# Reading an Interface One Replacement at a Time: A Nanobody against a COQ10-like START Domain

The target is the coenzyme Q-binding protein COQ10 START domain-containing protein from Vulcanisaeta.

Target sequence: MPILSIEFTVSREVDPRRLDRVWQVLSDVEAMPRYWRGHREVEIVSRDGNAYLVKIKFAFSGPNNRGIARIEIHNADRLVLINYLEGPIRGYVRNYINGNLLISQWSIRISPLFLIIKPWIRKHFMNGAGNALVRILNEET

Starting nanobody, the first reference: EVQLVESGGGLVQAGGSLRLSCVASGITIDDFSMAWYRQPPGNERDWVATIIGILTQYADSVKGRFTVSRDNAKNTLYLQMNSLEPEDTATYYCWDDFNEIWGQGTLVTVSS

This is the structural model for those sequences.
């Protein structure tokens, strides 16, 4: 369903001396709303090792602003995989470090309810992801 | 700096109408989700209405009576309130979801 799809990638360079710290910040599921402001609330429902089932309240007011996601921490690959399972969006986001790049790669589908505002949603998530990467990089030692 | 300034509140009799305004500066109101909230005296802040682009959504308690809209030329968000009831008495706030900014509020008092 290409009409419902939103795909983009944003990235920022990371000081090589800070890669371990950046990974610590990126992979902290409970701190996610501090950096990912489009995720106003993240509540861990259950945890199985490095996999988390979470409820999310997205950053827009009104009905249909809640969802469920599975977040997987892949330490060896420095990858946080988010699978949006239910709610206003579905699909995945890959937040990872590759060399000296901090990368957020989005491949999601929006609810048909929001099709007429797809351009606003794409801009919101793309700007939000860019800002999140900046916030993560600016976290103090 | 981003600022939201509400106006248009006041005292009105039940069955009456008011139009609230929220003037934005430092942002364009059609860039993302904007909302109206209200806080009745001694109560929690409740969601009233949201506008994103051309999509509008309303709390059940106000559907059919309230209309959210905007004037791009004036960078202003409006809340038209018709058939007002005493239960609509509250301080009404404009909210920018993206920037997480509240206005200072405007008081609406509906007398019976």
């Amino acid at each position: 369903m290409p009409i419902l799809s939103i795909e983009f990638t944003v990235s920022r360079e990371v000081d090589p001396r800070r890669l371990d710290r950046v990974w610590q910040v990126l992979s902290d599921v409970e701190a996610m709303p501090r950096y990912w402001r489009g995720h106003r609330e993240v509540e861990i429902v259950s945890r199985d090792g490095n996999a988390y089932l979470v409820k999310i309240k997205f950053a827009f007011s009104g009905p249909n602003n809640r969802g469920i996601a599975r977040i997987e921490i892949h330490n060896a690959d420095r990858l946080v995989l988010i699978n949006y399972l239910e709610g206003p969006i579905r699909g995945y986001v890959r937040n990872y470090i590759n060399g000296n790049l901090l990368i957020s790669q989005w491949s999601i589908r929006i609810s048909p309810l929001f099709l007429i505002i797809k351009p606003w949603i794409r801009k919101h998530f793309m700007n939000g992801a860019g800002n999140a990467l900046v916030r993560i990089l600016n976290e103090e030692t | 700096e981003v600022q939201l300034v509400e106006s248009g509140g006041g005292l009105v009799q039940a069955g009456g109408s008011l139009r609230l305004s929220c003037v934005a500066s430092g942002i364009t109101i059609d860039d993302f989700s904007m909302a109206w909230y209200r806080q009745p005296p001694g109560n929690e802040r409740d969601w009233v209405a949201t506008i994103i682009g051309i999509l509008t959504q309303y709390a059940d308690s106000v559907k059919g009576r309230f209309t959210v809209s905007r004037d791009n030329a004036k960078n202003t968000l409006y809340l038209q309130m018709n058939s007002l009831e005493p239960e609509d008495t509250a301080t009404y706030y404009c909210w920018d979801d993206f920037n997480e900014i509240w206005g200072q509020g405007t008081l609406v008092t509906v007398s019976s």

Every verdict on binding below comes from a computer's prediction of the interface, and the structures are modelled too; nothing here has been measured. Residues are numbered sequentially along each chain.

## The tip of CDR3 and its CDR1 neighbour

Problem: The binder's F98, in CDR3, only grazes the target's H124 and N131. What happens when an acidic side chain takes its place, in the mutant F98D?

Solution: The modelled interface improves, and D98 joins the reference. D98 now hydrogen-bonds to the target's H124, and the binder's F32 gains a contact with I121. A likely reason is that a polar, charged side chain suits histidine better than a phenylalanine making little contact.

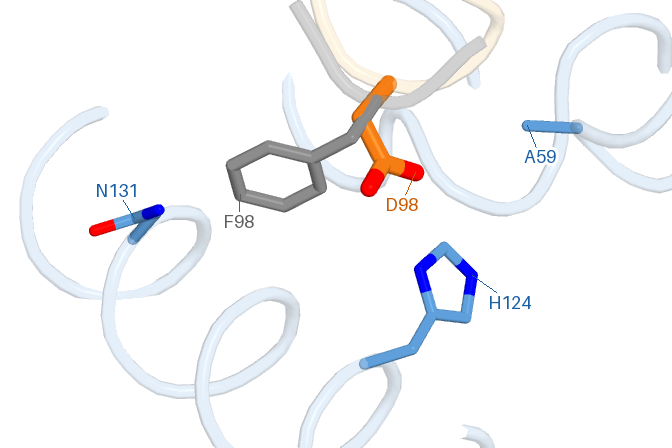
The replacement F98D, with target residues A59, H124 and N131 in blue, the old side chain in gray and the new one in orange. In every panel, a dashed line is a polar contact in that particular model; the text goes by what most predictions agree on, which may be fewer bonds.

Problem: Now D31L + D98F. In the reference, D31 of CDR1 has only slight contact with the target's W120 and K123, while D98 holds its hydrogen bond to H124. Can two hydrophobic side chains do as well?

Solution: Computed binding goes down sharply, so the reference stands. L31 finds no lasting partner. F98 lies against G38, A59 and H124, but the hydrogen bond is gone, and so are the contacts of F32 with F60 and Q57 with P63. Losing the polar link to H124 may contribute, though the pair leaves each replacement's share unknown.

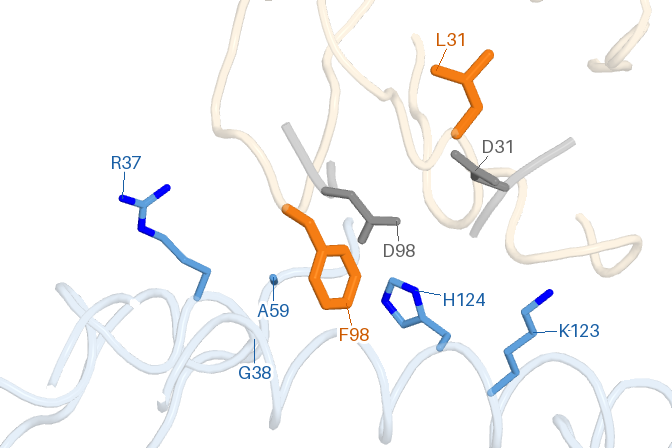
The replacements D98F and D31L, with target residues R37, G38, A59, K123 and H124.

## CDR1, CDR2 and the base of CDR3

Problem: In F32G + T50S, two side chains shrink. The binder's F32, in CDR1, rests against the target's F60, W120, I121 and H124. T50, in CDR2, touches S61 and uses its side chain to hydrogen-bond to that residue's backbone. How much of this does the complex need?

Solution: The mutant is predicted to impair binding, and the reference is kept. G32 retains only a faint touch on W120. S50 keeps the hydrogen bond but loses its packing against S61. Contacts from S33 to F60 and from I54 to W120 also vanish. The lost aromatic surface at 32 is a plausible cause, but the two replacements are not separated.

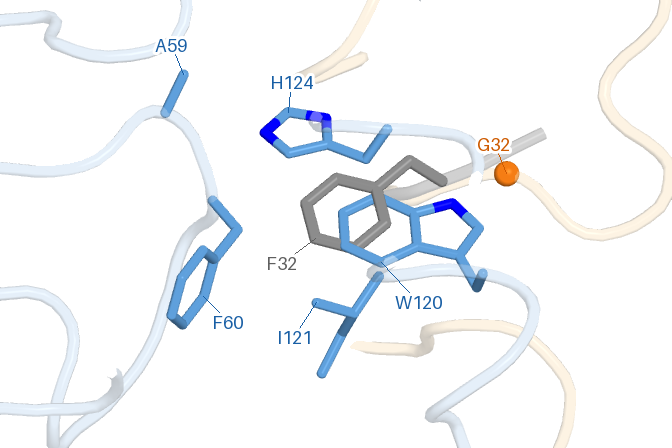
The replacement F32G, with target residues A59, F60, W120, I121 and H124.

Problem: D30L + D97R changes one residue from each of two loops. D30, in CDR1, has no dependable contact in the reference. D97, in CDR3, forms a salt bridge with the target's R40, hydrogen-bonds to S61 and its backbone, and lies against A59, F60 and S61; its own backbone also hydrogen-bonds to R40. What does reversing the charge at 97 do?

Solution: The mutant is predicted to destabilize the complex severely, and the reference is unchanged. The model no longer places the binder reliably, so there are no new contacts to read. Arginine facing arginine should repel, which probably matters here, although D30L came along too.

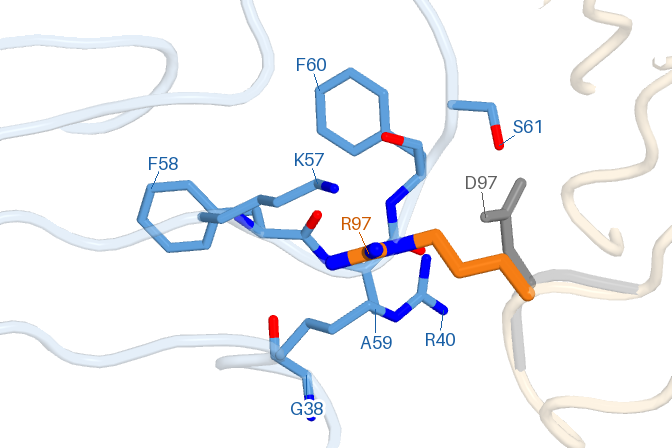
The replacement D97R, laid onto the earlier design's pose, with target residues G38, R40, K57, F58, A59, F60 and S61.

Problem: S33N stands alone. The binder's S33, in CDR1, rests against the target's F60. Does a larger, more polar side chain fit here?

Solution: The modelled interface deteriorates badly, and S33 stays in the reference. No trustworthy placement emerges for N33. The old contacts don't explain so large a drop.

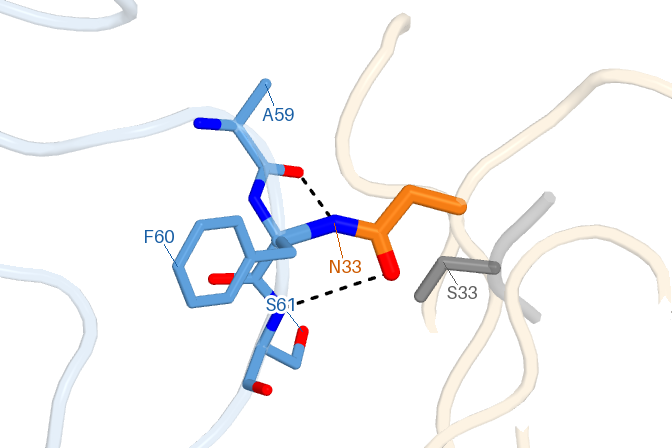
The replacement S33N, with target residues A59, F60 and S61.

Problem: S33M + D97R puts a long hydrophobic side chain at 33, where S33 touches F60, and again a positive charge at 97, where D97 pairs with the target's R40 and hydrogen-bonds to S61. Does the new partner change the picture for R97?

Solution: Computed binding falls steeply once more, and neither replacement is retained. The binding pose is again too uncertain to yield contacts. Charge repulsion between R97 and R40 would fit this result as well, but M33 could share the blame.

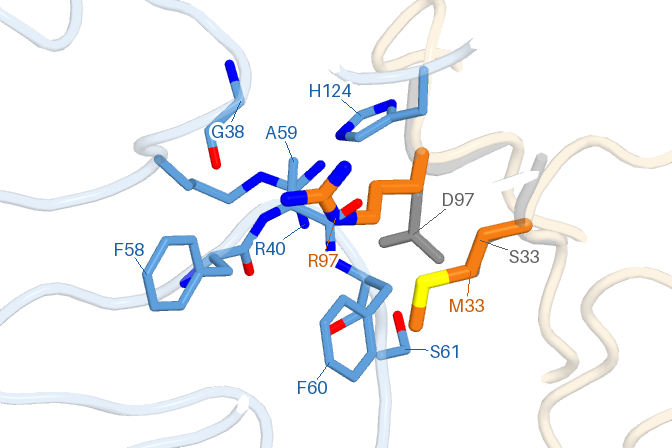
The replacements D97R and S33M, laid onto the earlier design's pose, with target residues G38, R40, F58, A59, F60, S61 and H124.

## CDR1 and CDR2 around W120 and I117

Problem: D31L + G53V adds hydrophobic bulk to CDR1 and CDR2. The binder's D31 makes slight contact with W120 and K123; G53, which has no side chain to offer, brushes I117 and W120. Is there room for more?

Solution: The mutant is predicted to boost binding, and both L31 and V53 enter the reference. V53 settles against I117 and W120, while L31 makes no steady contact. There are costs: F32 and S33 lose F60, and I54 loses W120. Valine's added hydrophobic surface beside I117 and W120 is a reasonable explanation, but L31's effect is not isolated.

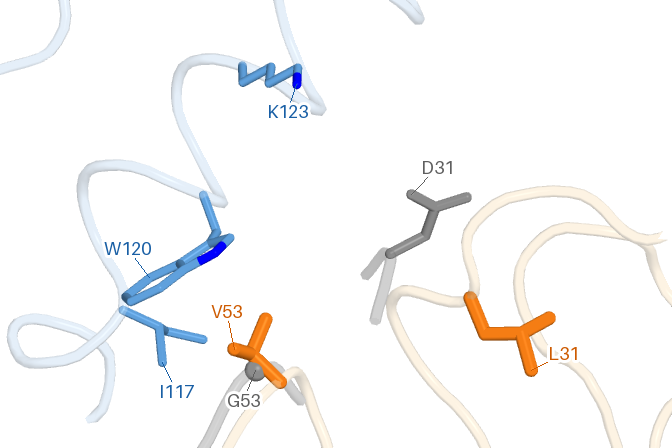
The replacements G53V and D31L, with target residues I117, W120 and K123.

Problem: I29D + S33N brings two polar side chains to CDR1. I29 has no steady partner on the target. S33 now only skims F60 and S61. What can asparagine do in this altered reference?

Solution: Computed binding goes up, and the reference takes on D29 and N33. N33 hydrogen-bonds through its side chain to the backbone of the target's A59, while D29 still touches nothing consistently. F32 gives up I121 and H124, and T50 gives up its packing on S61. The new hydrogen bond may help, but N33 fared badly alone in an earlier reference, so its value seems to depend on its surroundings.

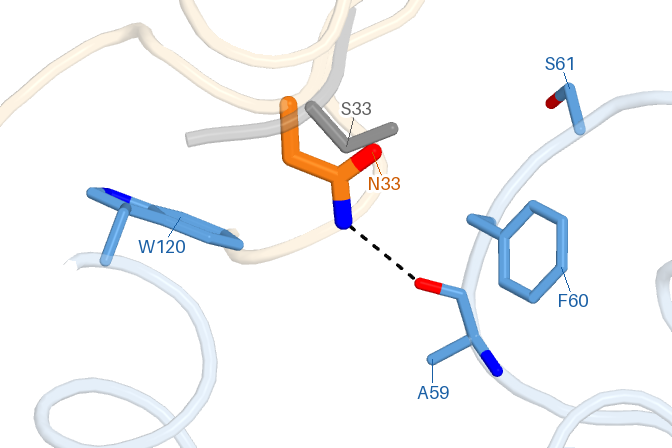
The replacement S33N, with target residues A59, F60, S61 and W120.

Problem: I52L + N99R pairs a subtle change with a drastic one. The binder's I52, in CDR2, lies against the target's F60, I117 and W120; N99, in CDR3, has no lasting contact. Will the complex accept both?

Solution: It is predicted not to: the mutant greatly diminishes modelled binding, and the reference holds. The prediction offers no dependable pose. Leucine is about as large and as hydrophobic as isoleucine, so the contacts don't explain the size of the loss, and the pair hides which replacement matters more.

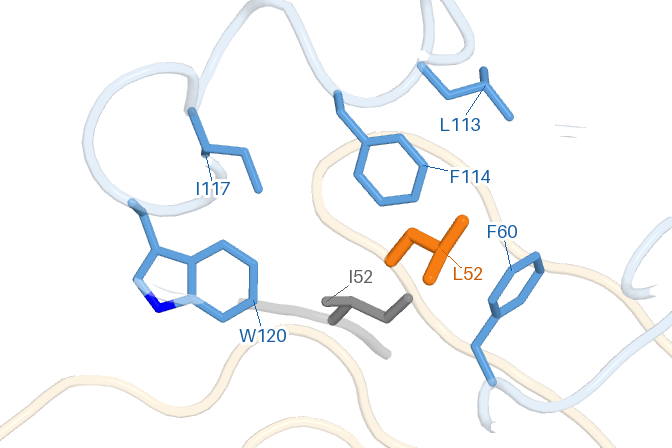
The replacement I52L, with target residues F60, L113, F114, I117 and W120.

## D97 and the residues around it

Problem: T50L + D97V swaps two polar side chains for hydrophobic ones. T50 hydrogen-bonds to the backbone of the target's S61. D97 still has its salt bridge and backbone hydrogen bond to R40, its hydrogen bonds to S61, and its packing on A59 and F60. Can greasy contact replace polar contact?

Solution: The complex is predicted to be strongly destabilized, and neither replacement is carried forward. Its pose cannot be trusted. Valine can form neither the salt bridge nor the side-chain hydrogen bonds, a likely part of the trouble, though L50 arrived at the same time.

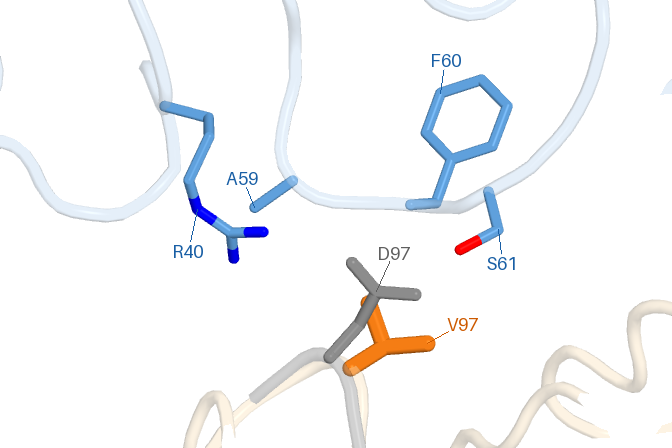
The replacement D97V, laid onto the earlier design's pose, with target residues R40, A59, F60 and S61.

Problem: D97H tests the position by itself. Histidine is polar and can hydrogen-bond, but it lacks aspartate's negative charge. Is that enough beside the target's R40 and S61, the polar partners of D97?

Solution: The mutant is predicted to impair binding heavily, and D97 remains. H97 has no clear modelled placement. With no partner replacement to share the effect, the likeliest loss is the negative charge opposite R40.

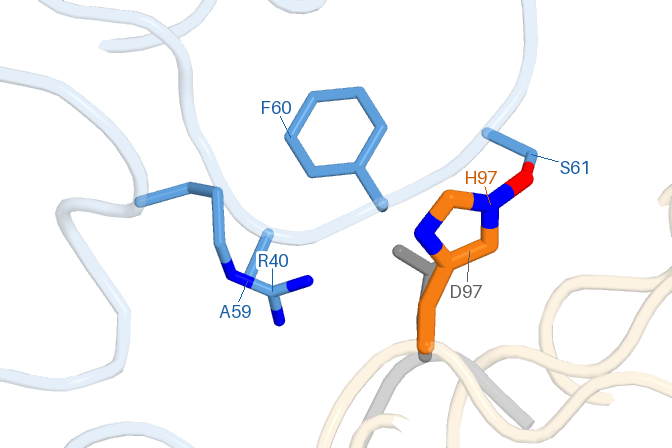
The replacement D97H, with target residues R40, A59, F60 and S61.

Problem: D97F, also alone, offers a large aromatic ring. D97 touches A59 and F60 as well as bonding to R40 and S61. Could more hydrophobic surface make up for the missing polar groups?

Solution: The modelled interface deteriorates drastically, so the reference keeps its aspartate. Again no reliable pose appears. Phenylalanine has no charge to offer R40, which probably outweighs any gain in hydrophobic surface.

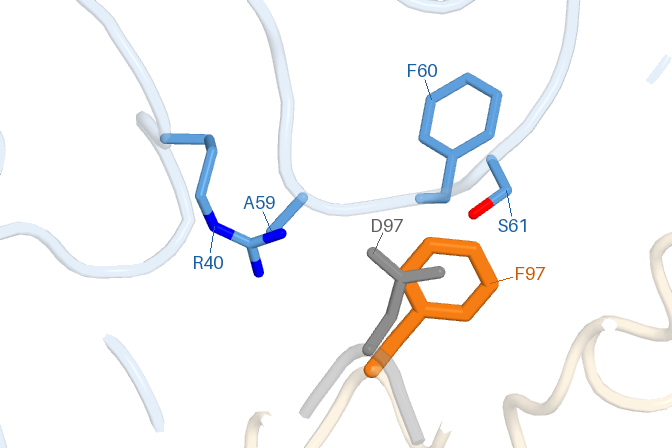
The replacement D97F, laid onto the earlier design's pose, with target residues R40, A59, F60 and S61.

Problem: A35Y + W95F alters two aromatic or near-aromatic neighbours of the interface. The binder's A35, in CDR1, grazes S61; W95, in CDR3, has light contact with R40 and S61. Do such modest contacts leave freedom to change?

Solution: Computed binding drops a long way, and A35 and W95 stay. The model cannot settle on a pose. Tyrosine is far bulkier than alanine and may crowd the site, but W95F could be responsible instead.

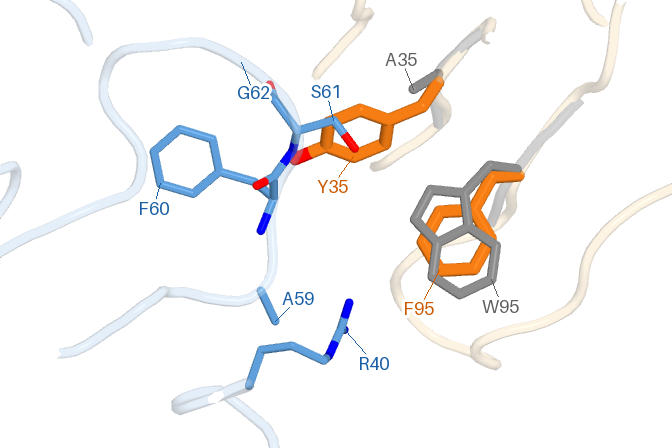
The replacements A35Y and W95F, laid onto the earlier design's pose, with target residues R40, A59, F60, S61 and G62.

## The hydrophobic CDR2 surface and its polar flanks

Problem: I52V + E100L trims one side chain and removes the charge from another. I52 rests on F60, I117 and W120. E100, in CDR3, forms salt bridges with the target's R37 and R40 and packs against R40. What survives?

Solution: Binding is predicted to diminish, and the reference is untouched. V52 keeps only I117; L100 still lies against R40 but has no salt bridge. Lost charge pairing and lost hydrophobic contact could both contribute, and the pair cannot apportion them.

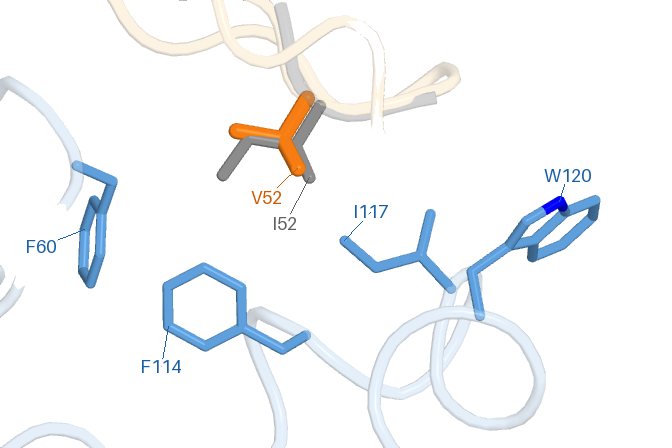
The replacement I52V, with target residues F60, F114, I117 and W120.

Problem: V53K puts a long, charged side chain where the binder's V53, in CDR2, lies against I117 and W120. Can lysine hold the same ground?

Solution: It holds the contacts, yet computed binding goes down markedly, and V53 is kept. K53 still reaches I117 and W120, and L55 even gains L113. A plausible reason is that a positive charge is poorly suited to such hydrophobic company.

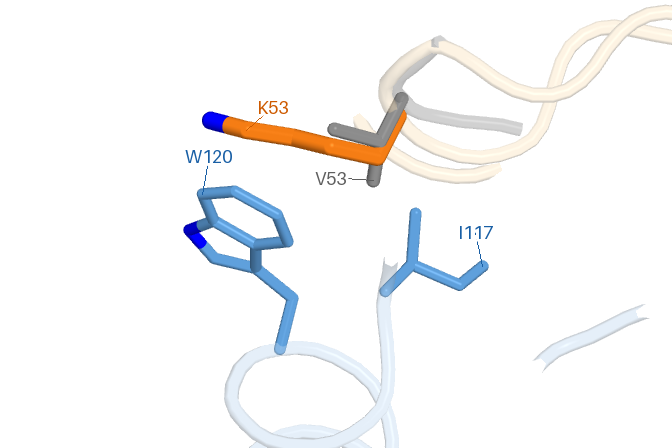
The replacement V53K, with target residues I117 and W120.

Problem: L55I + D98T looks gentle. The binder's L55, in CDR2, packs against F114, I116 and I117; D98 hydrogen-bonds to H124. Does changing a side chain's shape at one site and removing a charge at the other matter?

Solution: The mutant is predicted to destabilize the complex greatly, and both old residues stay. I55 keeps all three contacts. T98 rests against H124 without the hydrogen bond. That loss is the visible difference and may matter, but I55 is not cleared.

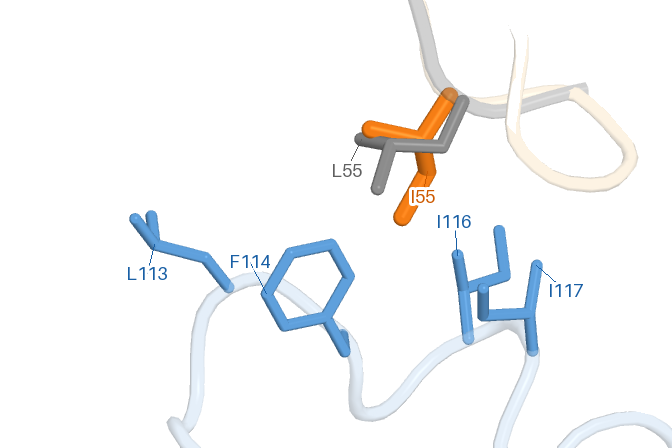
The replacement L55I, with target residues L113, F114, I116 and I117.

Problem: T50D + I52L returns to CDR2. T50 uses its side chain to hydrogen-bond to the backbone of S61, and I52 covers F60, I117 and W120. Will a charge at 50 and a reshaped side chain at 52 be accepted?

Solution: The mutant is predicted to impair binding severely, leaving the reference as it was. No firm pose results. A charge at 50 may be unwelcome, but L52 is an equally open suspect.

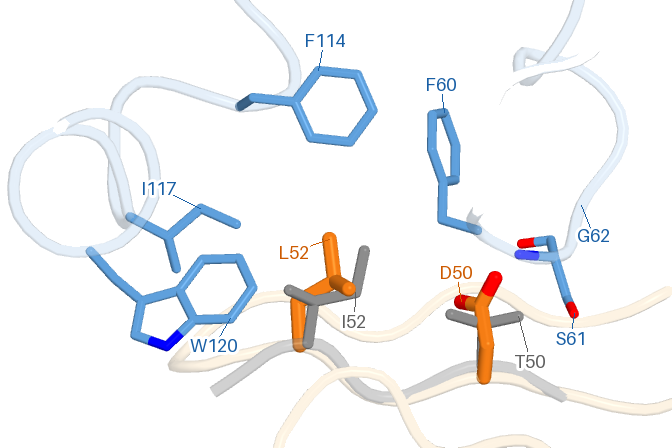
The replacements I52L and T50D, laid onto the earlier design's pose, with target residues F60, S61, G62, F114, I117 and W120.

Problem: N33P, a single replacement, removes the side chain that hydrogen-bonds to the backbone of the target's A59. Can proline's hydrophobic surface compensate?

Solution: The modelled interface worsens profoundly, and N33 remains. P33 packs against F60 and W120, and T50 regains contact with S61, but the bond to A59 is gone. Its loss probably outweighs the new contacts.

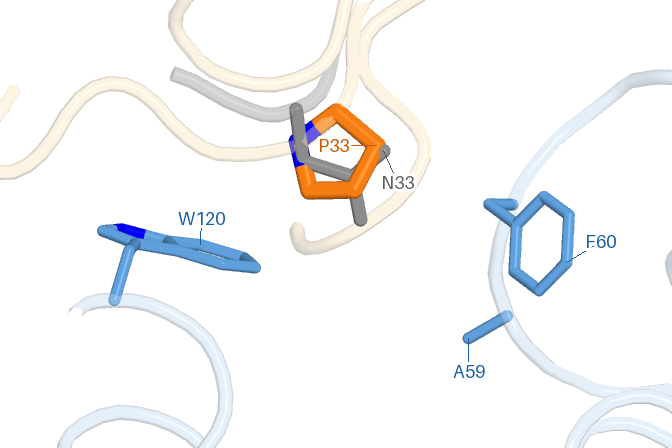
The replacement N33P, with target residues A59, F60 and W120.

## The design that remains

The overall best is the reference formed by I29D + S33N on top of F98D and D31L + G53V. It is predicted to bind far better than the starting nanobody.

Final sequence: EVQLVESGGGLVQAGGSLRLSCVASGITDDLFNMAWYRQPPGNERDWVATIIVILTQYADSVKGRFTVSRDNAKNTLYLQMNSLEPEDTATYYCWDDDNEIWGQGTLVTVSS

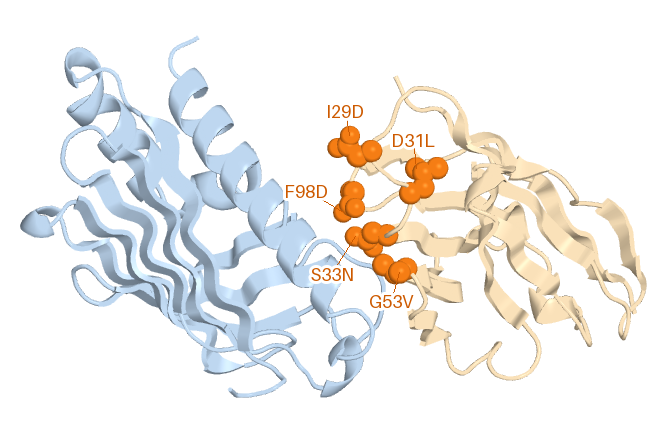
The whole final complex, with the target in pale blue, the binder in pale orange, and the side chains that differ from the start as orange spheres.

## What this target wants from a binder

The predictions favor a negative charge at binder position 97, facing the target's R40 and S61. Histidine and phenylalanine each fail there alone, and arginine and valine fail in company. Position 98 favors aspartate, which can hydrogen-bond to H124; its gain over phenylalanine is isolated. Keeping E100 near R37 and R40 also looks sensible, though its only test is paired.

In CDR2, the predictions favor hydrophobic side chains against F60, F114, I116, I117 and W120. At 53, valine is favored over lysine, while its gain over glycine came alongside D31L. I52 and L55 are best left alone, with the caution that their replacements were always paired. So were those of T50, whose hydrogen bond to S61 seems worth preserving.

In CDR1, asparagine at 33 suits the final design through its bond to A59, but it failed in an earlier setting, so context matters. An aromatic residue at 32 appears useful, without isolated proof. The roles of D29 and L31 remain unresolved. Y37 and W47, which contact the S61 to P63 stretch, were never replaced, so their importance is untested.

Above all, avoid removing the negative charge at 97 or placing a positive one among the hydrophobic residues around 53.